Student: The target is a tetratricopeptide repeat protein from Clostridium, with this sequence: MGFLLNNDGENDFLLADTYSKDDIFWITLRGLISKGKIDEAEDMLFKEAEKNPSMEIYEIGEKMYSLLANKSEEELKKYNFSKEEIDLGLEDLKRLIDKHSL

The starting nanobody has this sequence: QLQLVETGGGLVKPGGSLRLSCVVSGFLSFKRPWAWVRQAPGKELEWVSTIFMILGDTYYEDSVRGRFTISTDNAKNTLYLQMSSLKPEDTAVYYCARSSGSDYYDIEYFDPWGQGTQVTVSS

Here is the predicted structure of the unmutated complex.
Amino acid sequence: MGFLLNNDGENDFLLADTYSKDDIFWITLRGLISKGKIDEAEDMLFKEAEKNPSMEIYEIGEKMYSLLANKSEEELKKYNFSKEEIDLGLEDLKRLIDKHSL
Amino acid sequence: QLQLVETGGGLVKPGGSLRLSCVVSGFLSFKRPWAWVRQAPGKELEWVSTIFMILGDTYYEDSVRGRFTISTDNAKNTLYLQMSSLKPEDTAVYYCARSSGSDYYDIEYFDPWGQGTQVTVSS
């Protein structure tokens, strides 16, 4: 379903009557990354993927790693992270979700 | 403000066993790997073992493979190194550290580190 009329833009997800659990989860991850808490965001994503594996969680992971990929290598290094860890993270997430069956 | 504290070191005879613990205050990252490193008297730091908790992958330096086992207990925020069949050349200060995902054996990329615990293997 993704962004439709009630899921467009980040601020629209704060409306009380339409936000899904996955929408709130994504907003939380994005907030952590904006604060430079990349390790915490990754851990939250992977713990959720282990607990509740789904294509929706994988798609949220893709969005998170796309956000990280838009940062420079220098900016990522500031938080002890790298562009190579983006590719590894996506591979790990896929393996984790596939291991637990969708 | 991640802090790592090693315990469990001591004096042990050759062939003996010892379990090291590393208690992580604050956030024990589930995705990031964790490692043990040692420094024997007069020698450089030597990577020993790394664990990736997500899928349970573990890696060992050749001289300890089959004798040492790295593990974690996430409920206790604790990393372990179970050492068996200990030899005099295992005598060292053992450190725990947070590793790097892409360079899990390269200690230059490890941060933060614990203060270390002494292991002495002697007759």
């Amino acid at each position: 379903m993704g962004f439709l009329l009630n899921n467009d833009g980040e601020n629209d997800f704060l409306l009380a009557d339409t936000y899904s659990k996955d929408d709130i989860f994504w907003i939380t991850l994005r907030g952590l990354i904006s604060k430079g808490k990349i390790d915490e965001a990754e851990d939250m994503l992977f713990k959720e993927a282990e607990k509740n594996p789904s294509m929706e969680i994988y798609e949220i992971g893709e969005k998170m790693y796309s956000l990280l990929a838009n940062k420079s290598e220098e900016e990522l290094k500031k938080y002890n992270f790298s562009k190579e860890e983006i590719d590894l993270g996506l591979e790990d997430l896929k393996r984790l979700i596939d291991k637990h069956s969708l | 403000q991640l802090q790592l504290v090693e315990t469990g070191g001591g004096l042990v005879k050759p062939g003996g066993s010892l379990r090291l613990s590393c208690v992580v205050s604050g956030f024990l990252s589930f995705k990031r790997p964790w490692a043990w490193v040692r420094q024997a008297p007069g020698k450089e730091l030597e990577w020993v073992s790394t664990i990736f908790m997500i899928l349970g992958d573990t890696y060992y330096e050749d001289s300890v493979r089959g004798r040492f086992t790295i593990s974690t207990d996430n409920a206790k925020n604790t990393l372990y190194l179970q050492m068996s069949s200990l030899k005099p050349e295992d005598t060292a200060v053992y450190y725990c550290a947070r590793s790097s995902g892409s360079d899990y054996y390269d200690i230059e990329y490890f941060d933060p580190w614990g203060q270390g615990t002494q292991v002495t293997v002697s007759s």

Tutor: Every structure and outcome here is a computed prediction, not a laboratory measurement.

Student: What does Leu55Phe do, in the binder's CDR2?

Tutor: It outperforms the start in silico by a wide margin and becomes the parent, the design that further swaps build on. Leucine lies against target Arg95 and Leu96. Phenylalanine keeps both and reaches Asp92, so the ring probably covers more of that helix. Binder Ser100 also meets target Glu85.

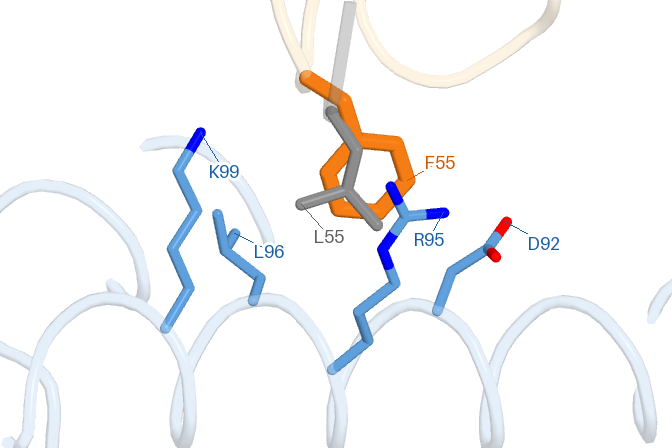
Leu55Phe, with the old side chain gray, the new one orange, and target Asp92, Arg95, Leu96 and Lys99 blue. Here and below, any dashes link polar atoms that lie close in one sampled model; the description keeps to bonds found in a majority of the models.

Student: What about Phe30Ser, in CDR1?

Tutor: It underperforms badly in silico, so the parent stays. Phenylalanine rests on target Lys47 while its backbone hydrogen-bonds to Asp43. With serine, the binder cannot be placed reliably, so blaming the lost nonpolar surface is only an inference.

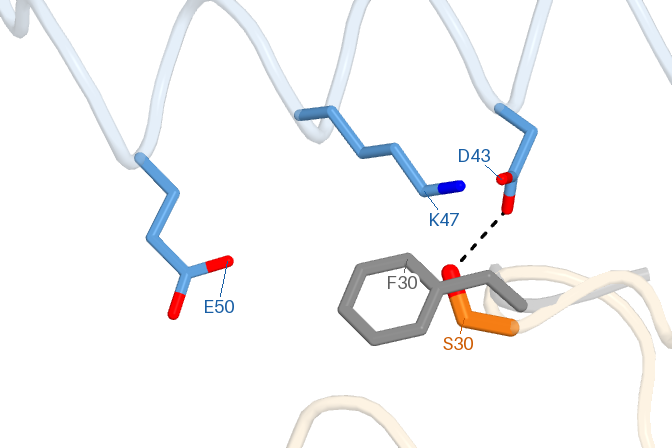
Phe30Ser, with target Asp43, Lys47 and Glu50.

Student: And Ile54Thr, in CDR2?

Tutor: This design underperforms the parent and is dropped. Isoleucine touches target Phe46 and Asp92, whereas threonine keeps only Phe46, and binder Ser100 leaves target Glu85. A smaller, more polar side chain probably suits the aromatic neighbour less well.

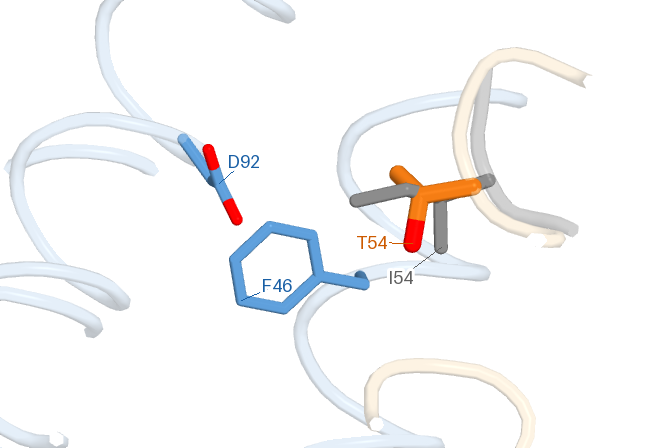
Ile54Thr, with target Phe46 and Asp92.

Student: How does Phe30Ser + Lys31Gly fare in CDR1?

Tutor: It falls far below the parent, with no dependable pose. In the parent, Lys31 lies against target Glu42 and Phe46 and forms a salt bridge with Asp92, which glycine cannot do. But Phe30Ser alone is already very costly, so glycine's share is unknown.

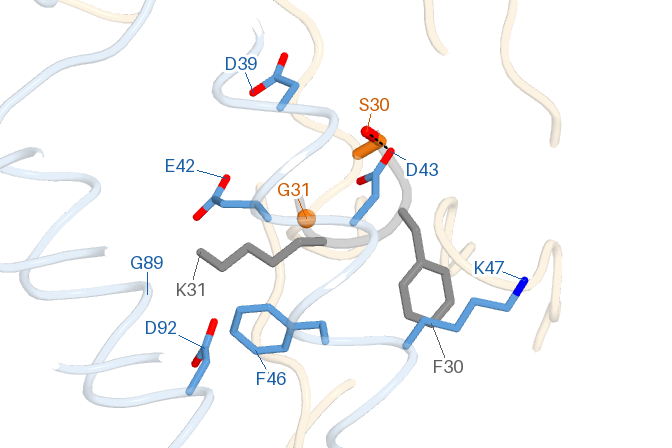
Phe30Ser + Lys31Gly, with target residues including Glu42, Asp43, Phe46, Lys47 and Asp92.

Student: What about Phe30Tyr + Arg98Gln, spanning CDR1 and CDR3?

Tutor: The pair ties with the parent in silico and is not kept. Tyrosine preserves phenylalanine's contacts and adds a hydrogen bond to target Glu50. Glutamine still hydrogen-bonds to target Asn80 but lacks arginine's salt bridge to Asp39, which binder Arg32 now leans on. A gain may offset a loss, or neither may matter much.

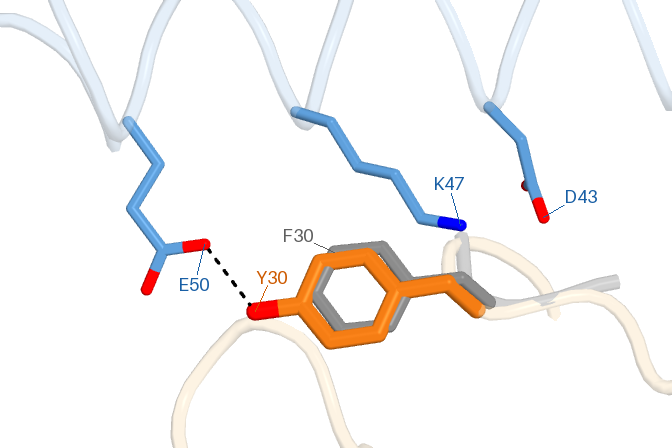
Phe30Tyr, with target Asp43, Lys47 and Glu50.

Student: And Phe52Trp + Asp57Glu, both in CDR2?

Tutor: Together they outperform the parent in silico, and both carry forward. Phe52 has no stable contact, but the larger tryptophan reaches target Asp92. Glutamate retains aspartate's salt bridge to target Arg95, and binder Ile54 gains target Leu96. The added packing is a plausible cause, though neither swap is tested alone.

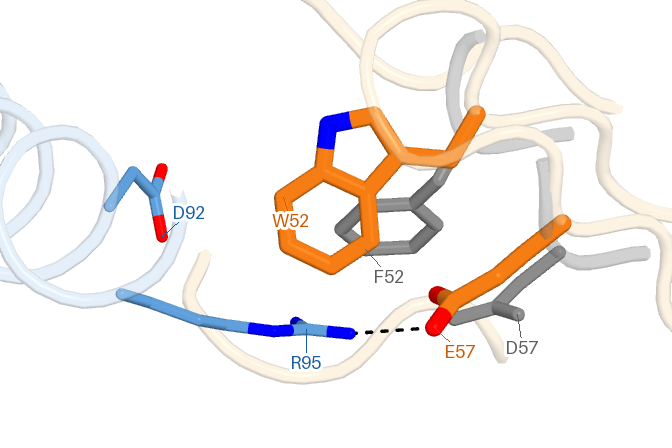
Phe52Trp + Asp57Glu, with target Asp92 and Arg95.

Student: What happens with Ser100Asp, in CDR3?

Tutor: It performs about like the parent, which stays. Serine only grazes target Glu85 and Leu88, while aspartate sits against both. Placing an acid beside a glutamate may cancel the benefit of closer contact.

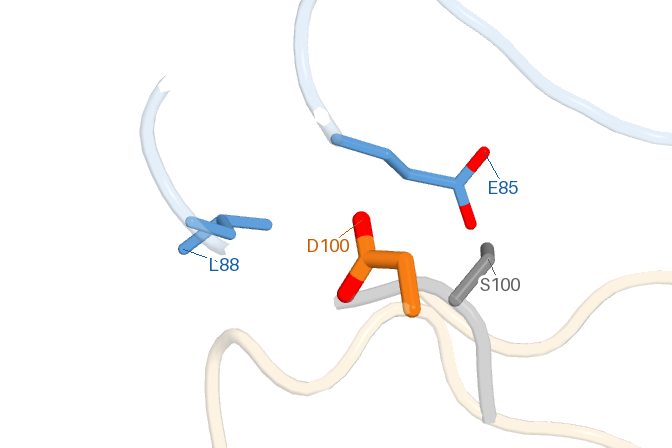
Ser100Asp, with target Glu85 and Leu88.

Student: And Ser100Lys?

Tutor: Lysine outperforms serine in silico and gives a new parent. It lies along target Glu85 and forms a salt bridge with Glu84, suggesting that a long, positive side chain suits this acidic spot. Binder Ser102 and Tyr109 gain contacts with target Asp92 and Leu88 respectively, while binder Lys31 and Arg32 lose some packing.

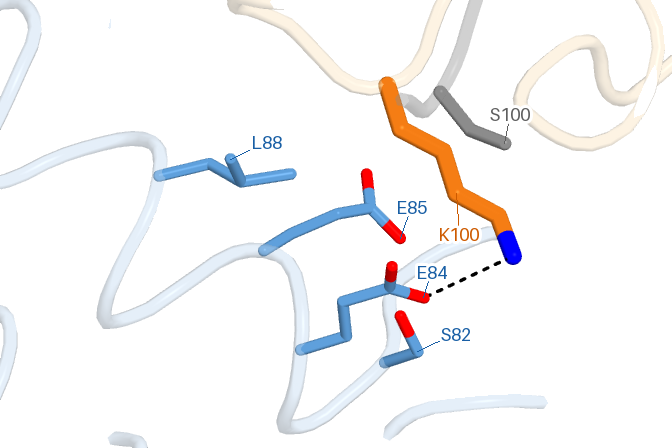
Ser100Lys, with target Ser82, Glu84, Glu85 and Leu88.

Student: How about Phe30Asp + Ile54Leu?

Tutor: That combination underperforms and is set aside. Aspartate pairs with target Lys47 but sits near the like charge of Asp43. Leucine keeps target Phe46 and trades Glu50 and Leu96 for Lys47. Binder Trp52 and Phe55 also lose their contacts with target Asp92, Arg95 and Lys99. Either repulsion or the disturbed CDR2 packing could be responsible.

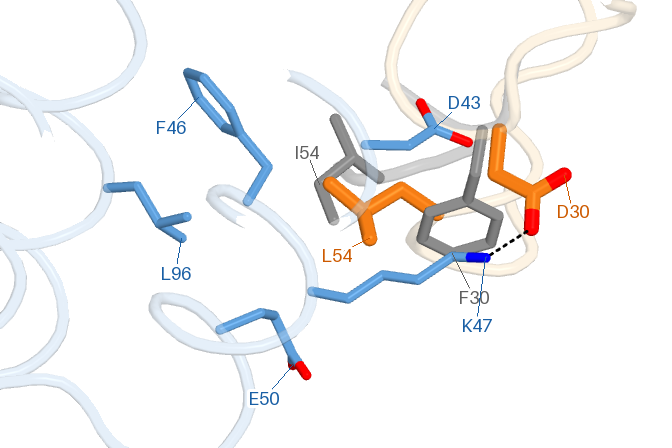
Phe30Asp + Ile54Leu, with target Asp43, Phe46, Lys47, Glu50 and Leu96.

Student: What does Arg32Trp do in CDR1?

Tutor: It underperforms the parent heavily in silico. Arginine forms salt bridges with target Asp39, Glu42 and Glu85. Tryptophan hydrogen-bonds to Glu42 and touches Glu85, but a neutral ring cannot balance that cluster of acids, which probably explains the drop. Arginine stays.

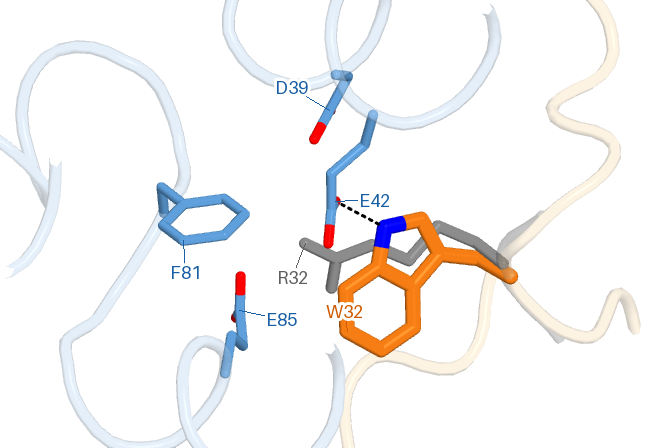
Arg32Trp, with target Asp39, Glu42, Phe81 and Glu85.

Student: And Phe30Val?

Tutor: This one outperforms the parent in silico and replaces it. Valine keeps the same backbone bond to target Asp43 and the same contact with Lys47, while binder Ile54 leaves target Glu50. The contacts don't explain the gain, but an aromatic ring is evidently unnecessary here.

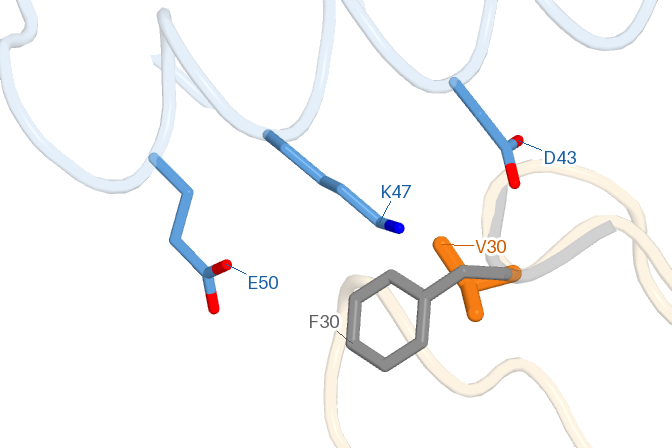
Phe30Val, with target Asp43, Lys47 and Glu50.

Student: How does Arg32Tyr compare?

Tutor: It underperforms, leaving the parent in place. Tyrosine touches and hydrogen-bonds to target Glu42, but arginine's salt bridges vanish, as does the one from binder Lys100 to target Glu84. As with tryptophan, a hydrogen bond seems a poor substitute for positive charge.

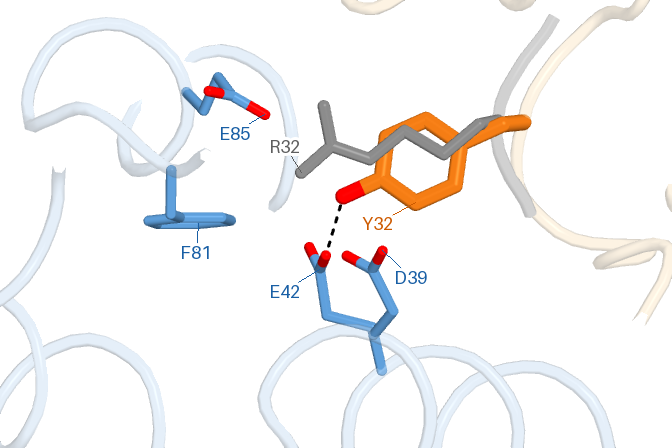
Arg32Tyr, with target Asp39, Glu42, Phe81 and Glu85.

Student: What about Arg98Asn?

Tutor: In silico it underperforms the parent, so arginine remains. Arginine pairs with target Asp39 and hydrogen-bonds to the backbone of Asn80, in a loop. Asparagine makes no lasting contact, and binder Arg32 and Lys100 lose their bridges to target Glu42 and Glu84. The longer glutamine still reaches Asn80 in the earlier tied pair, so length may matter here.

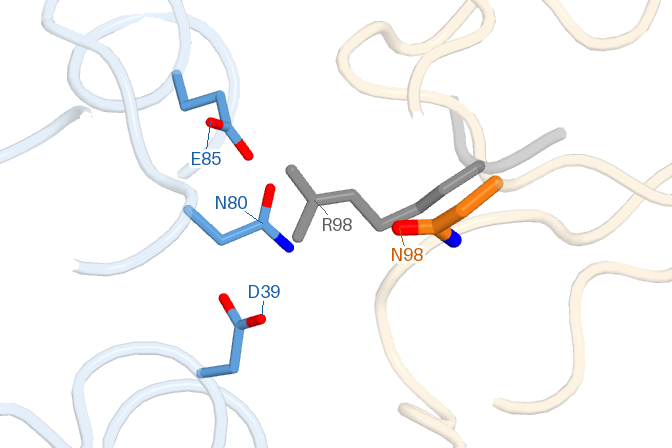
Arg98Asn, with target Asp39, Asn80 and Glu85.

Student: And Phe27Tyr, in CDR1?

Tutor: It comes out level with the parent and is not adopted. Either ring lies across target Asp39, Glu40 and Asp43. Tyrosine adds a hydrogen bond to Asp43, which may do little more than replace one to water.

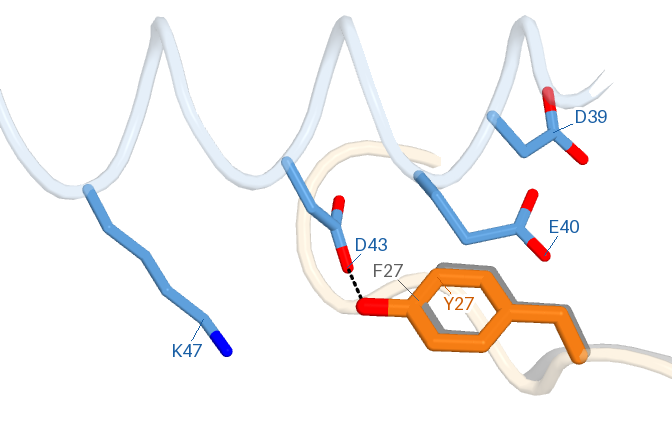
Phe27Tyr, with target Asp39, Glu40, Asp43 and Lys47.

Student: What comes of Phe27Lys + Ile54Trp?

Tutor: The design underperforms sharply in silico and is discarded. Lysine forms a salt bridge with target Asp43 but gives up the ring's broad packing. Tryptophan keeps isoleucine's partners, adding target Glu50 and a hydrogen bond to the Phe46 backbone, while binder Val30 loses target Lys47. Lost packing at 27 or excess bulk at 54 might be the cause.

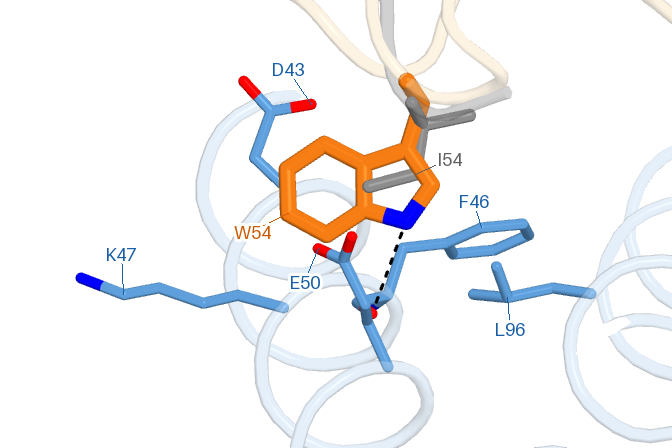
Ile54Trp, with target Asp43, Phe46, Lys47, Glu50 and Leu96.

Student: And Val30Leu?

Tutor: Leucine roughly matches valine, which stays. It keeps the backbone bond to target Asp43 and the contact with Lys47, and adds packing against Asp43. Both aliphatic side chains seem to serve.

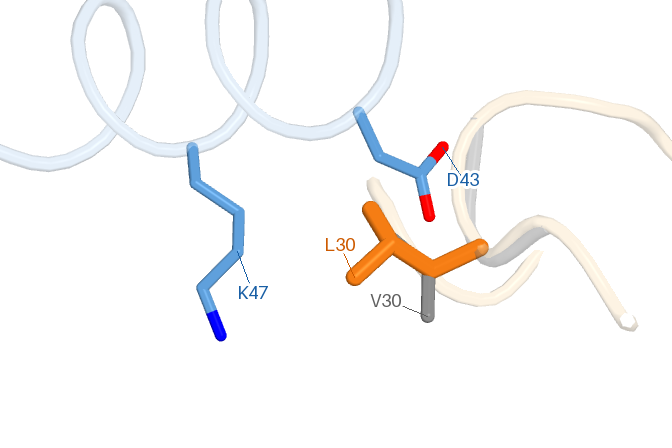
Val30Leu, with target Asp43 and Lys47.

Student: How does Phe27Arg fare?

Tutor: It ties in silico, so the parent is unchanged. Unlike lysine, arginine preserves the packing on target Asp39, Glu40 and Asp43 while bridging to Asp43. However, it approaches the positive target Lys47, and binder Arg32 loses its bridge to Asp39, so the charge effects may cancel.

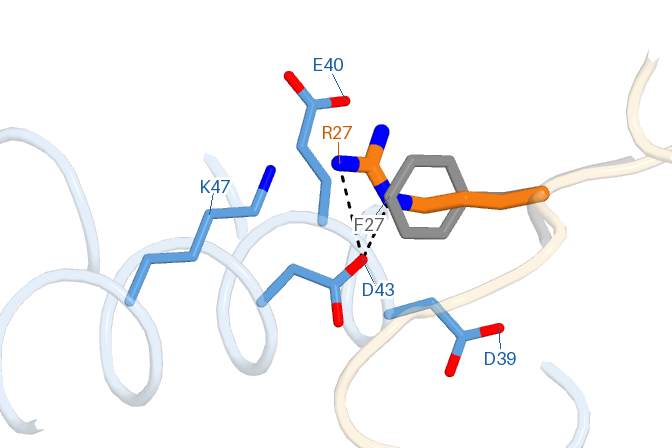
Phe27Arg, with target Asp39, Glu40, Asp43 and Lys47.

Student: What about Ser29Thr + Tyr109Leu, in CDR1 and CDR3?

Tutor: There is little difference from the parent, and neither is kept. Threonine exchanges serine's hydrogen bond to target Asp43 for packing against Asp39 and Asp43. Tyrosine rests on target Leu88, whereas leucine merely brushes it and Glu84. Binder Lys31 loses its bridge to target Asp92, but binder Ser102 gains hydrogen bonds to target Glu91 and Asp92, perhaps compensating.

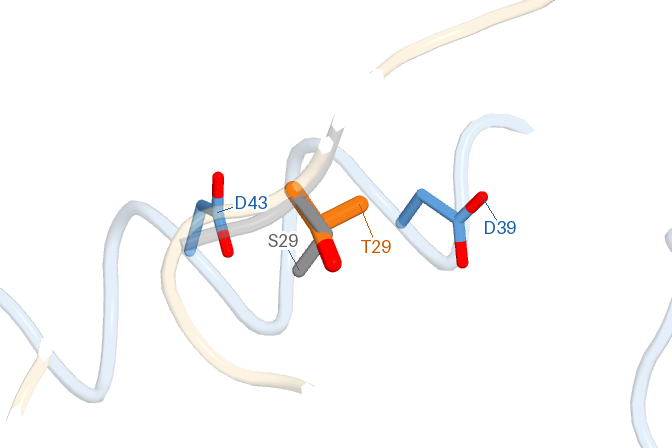
Ser29Thr, with target Asp39 and Asp43.

Student: And Lys31Tyr?

Tutor: It is on a par with the parent in silico, and lysine stays. Tyrosine gives up the salt bridges to target Glu42 and Asp92, but still lies against Glu42 and Phe46, keeps the backbone bond to Asp43 and hydrogen-bonds to Asp92. Charge appears dispensable here when packing and a polar contact remain.

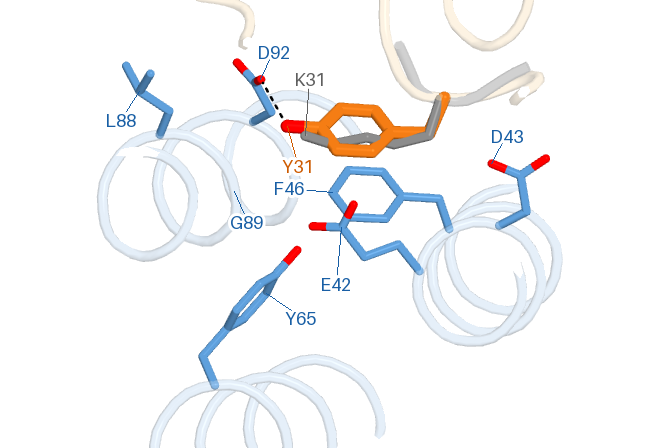
Lys31Tyr, with target residues including Glu42, Asp43, Phe46 and Asp92.

Student: Which design ranks highest overall?

Tutor: The one carrying Phe30Val + Phe52Trp + Leu55Phe + Asp57Glu + Ser100Lys. It far outperforms the start in silico, and its interface is confidently predicted. Its sequence is: QLQLVETGGGLVKPGGSLRLSCVVSGFLSVKRPWAWVRQAPGKELEWVSTIWMIFGETYYEDSVRGRFTISTDNAKNTLYLQMSSLKPEDTAVYYCARSKGSDYYDIEYFDPWGQGTQVTVSS

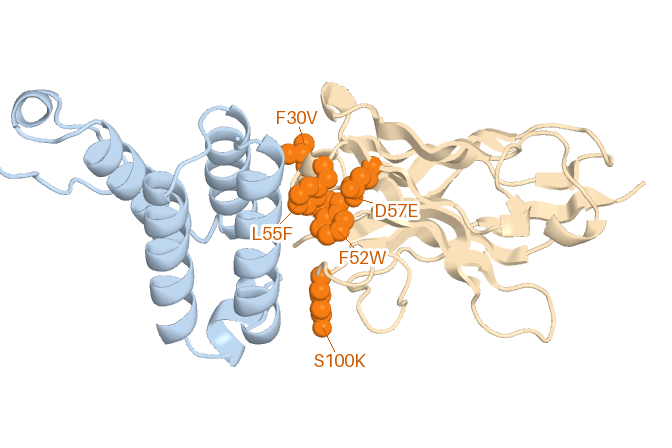
The whole final complex, with the target pale blue, the binder pale orange and the side chains that differ from the start as orange spheres.

Student: So what does this target want from a binder?

Tutor: The predictions favor long, positive side chains at particular acidic sites. Binder Arg32 faces target Asp39, Glu42 and Glu85, binder Arg98 reaches target Asp39 and Asn80, and binder Lys100 pairs with target Glu84. Charge does not help everywhere, since arginine adds nothing at binder position 27 and tyrosine can stand in at 31. Those positions seem mainly to need side chains large enough to lie across the target's helices.

They also favor nonpolar packing: valine or leucine at binder position 30 against target Lys47, isoleucine at 54 against target Phe46 and Leu96, and especially phenylalanine at 55 over target Arg95 and Leu96. Binder Trp52 and Glu57, beside target Asp92 and Arg95, are favored as a pair.

In the binder, the predictions argue against serine at 30, aromatic rings at 32, threonine at 54 and asparagine at 98, as well as the pairs Phe30Asp + Ile54Leu and Phe27Lys + Ile54Trp. An extra hydrogen bond or salt bridge does not guarantee stronger predicted binding, so weigh it against the contacts it displaces.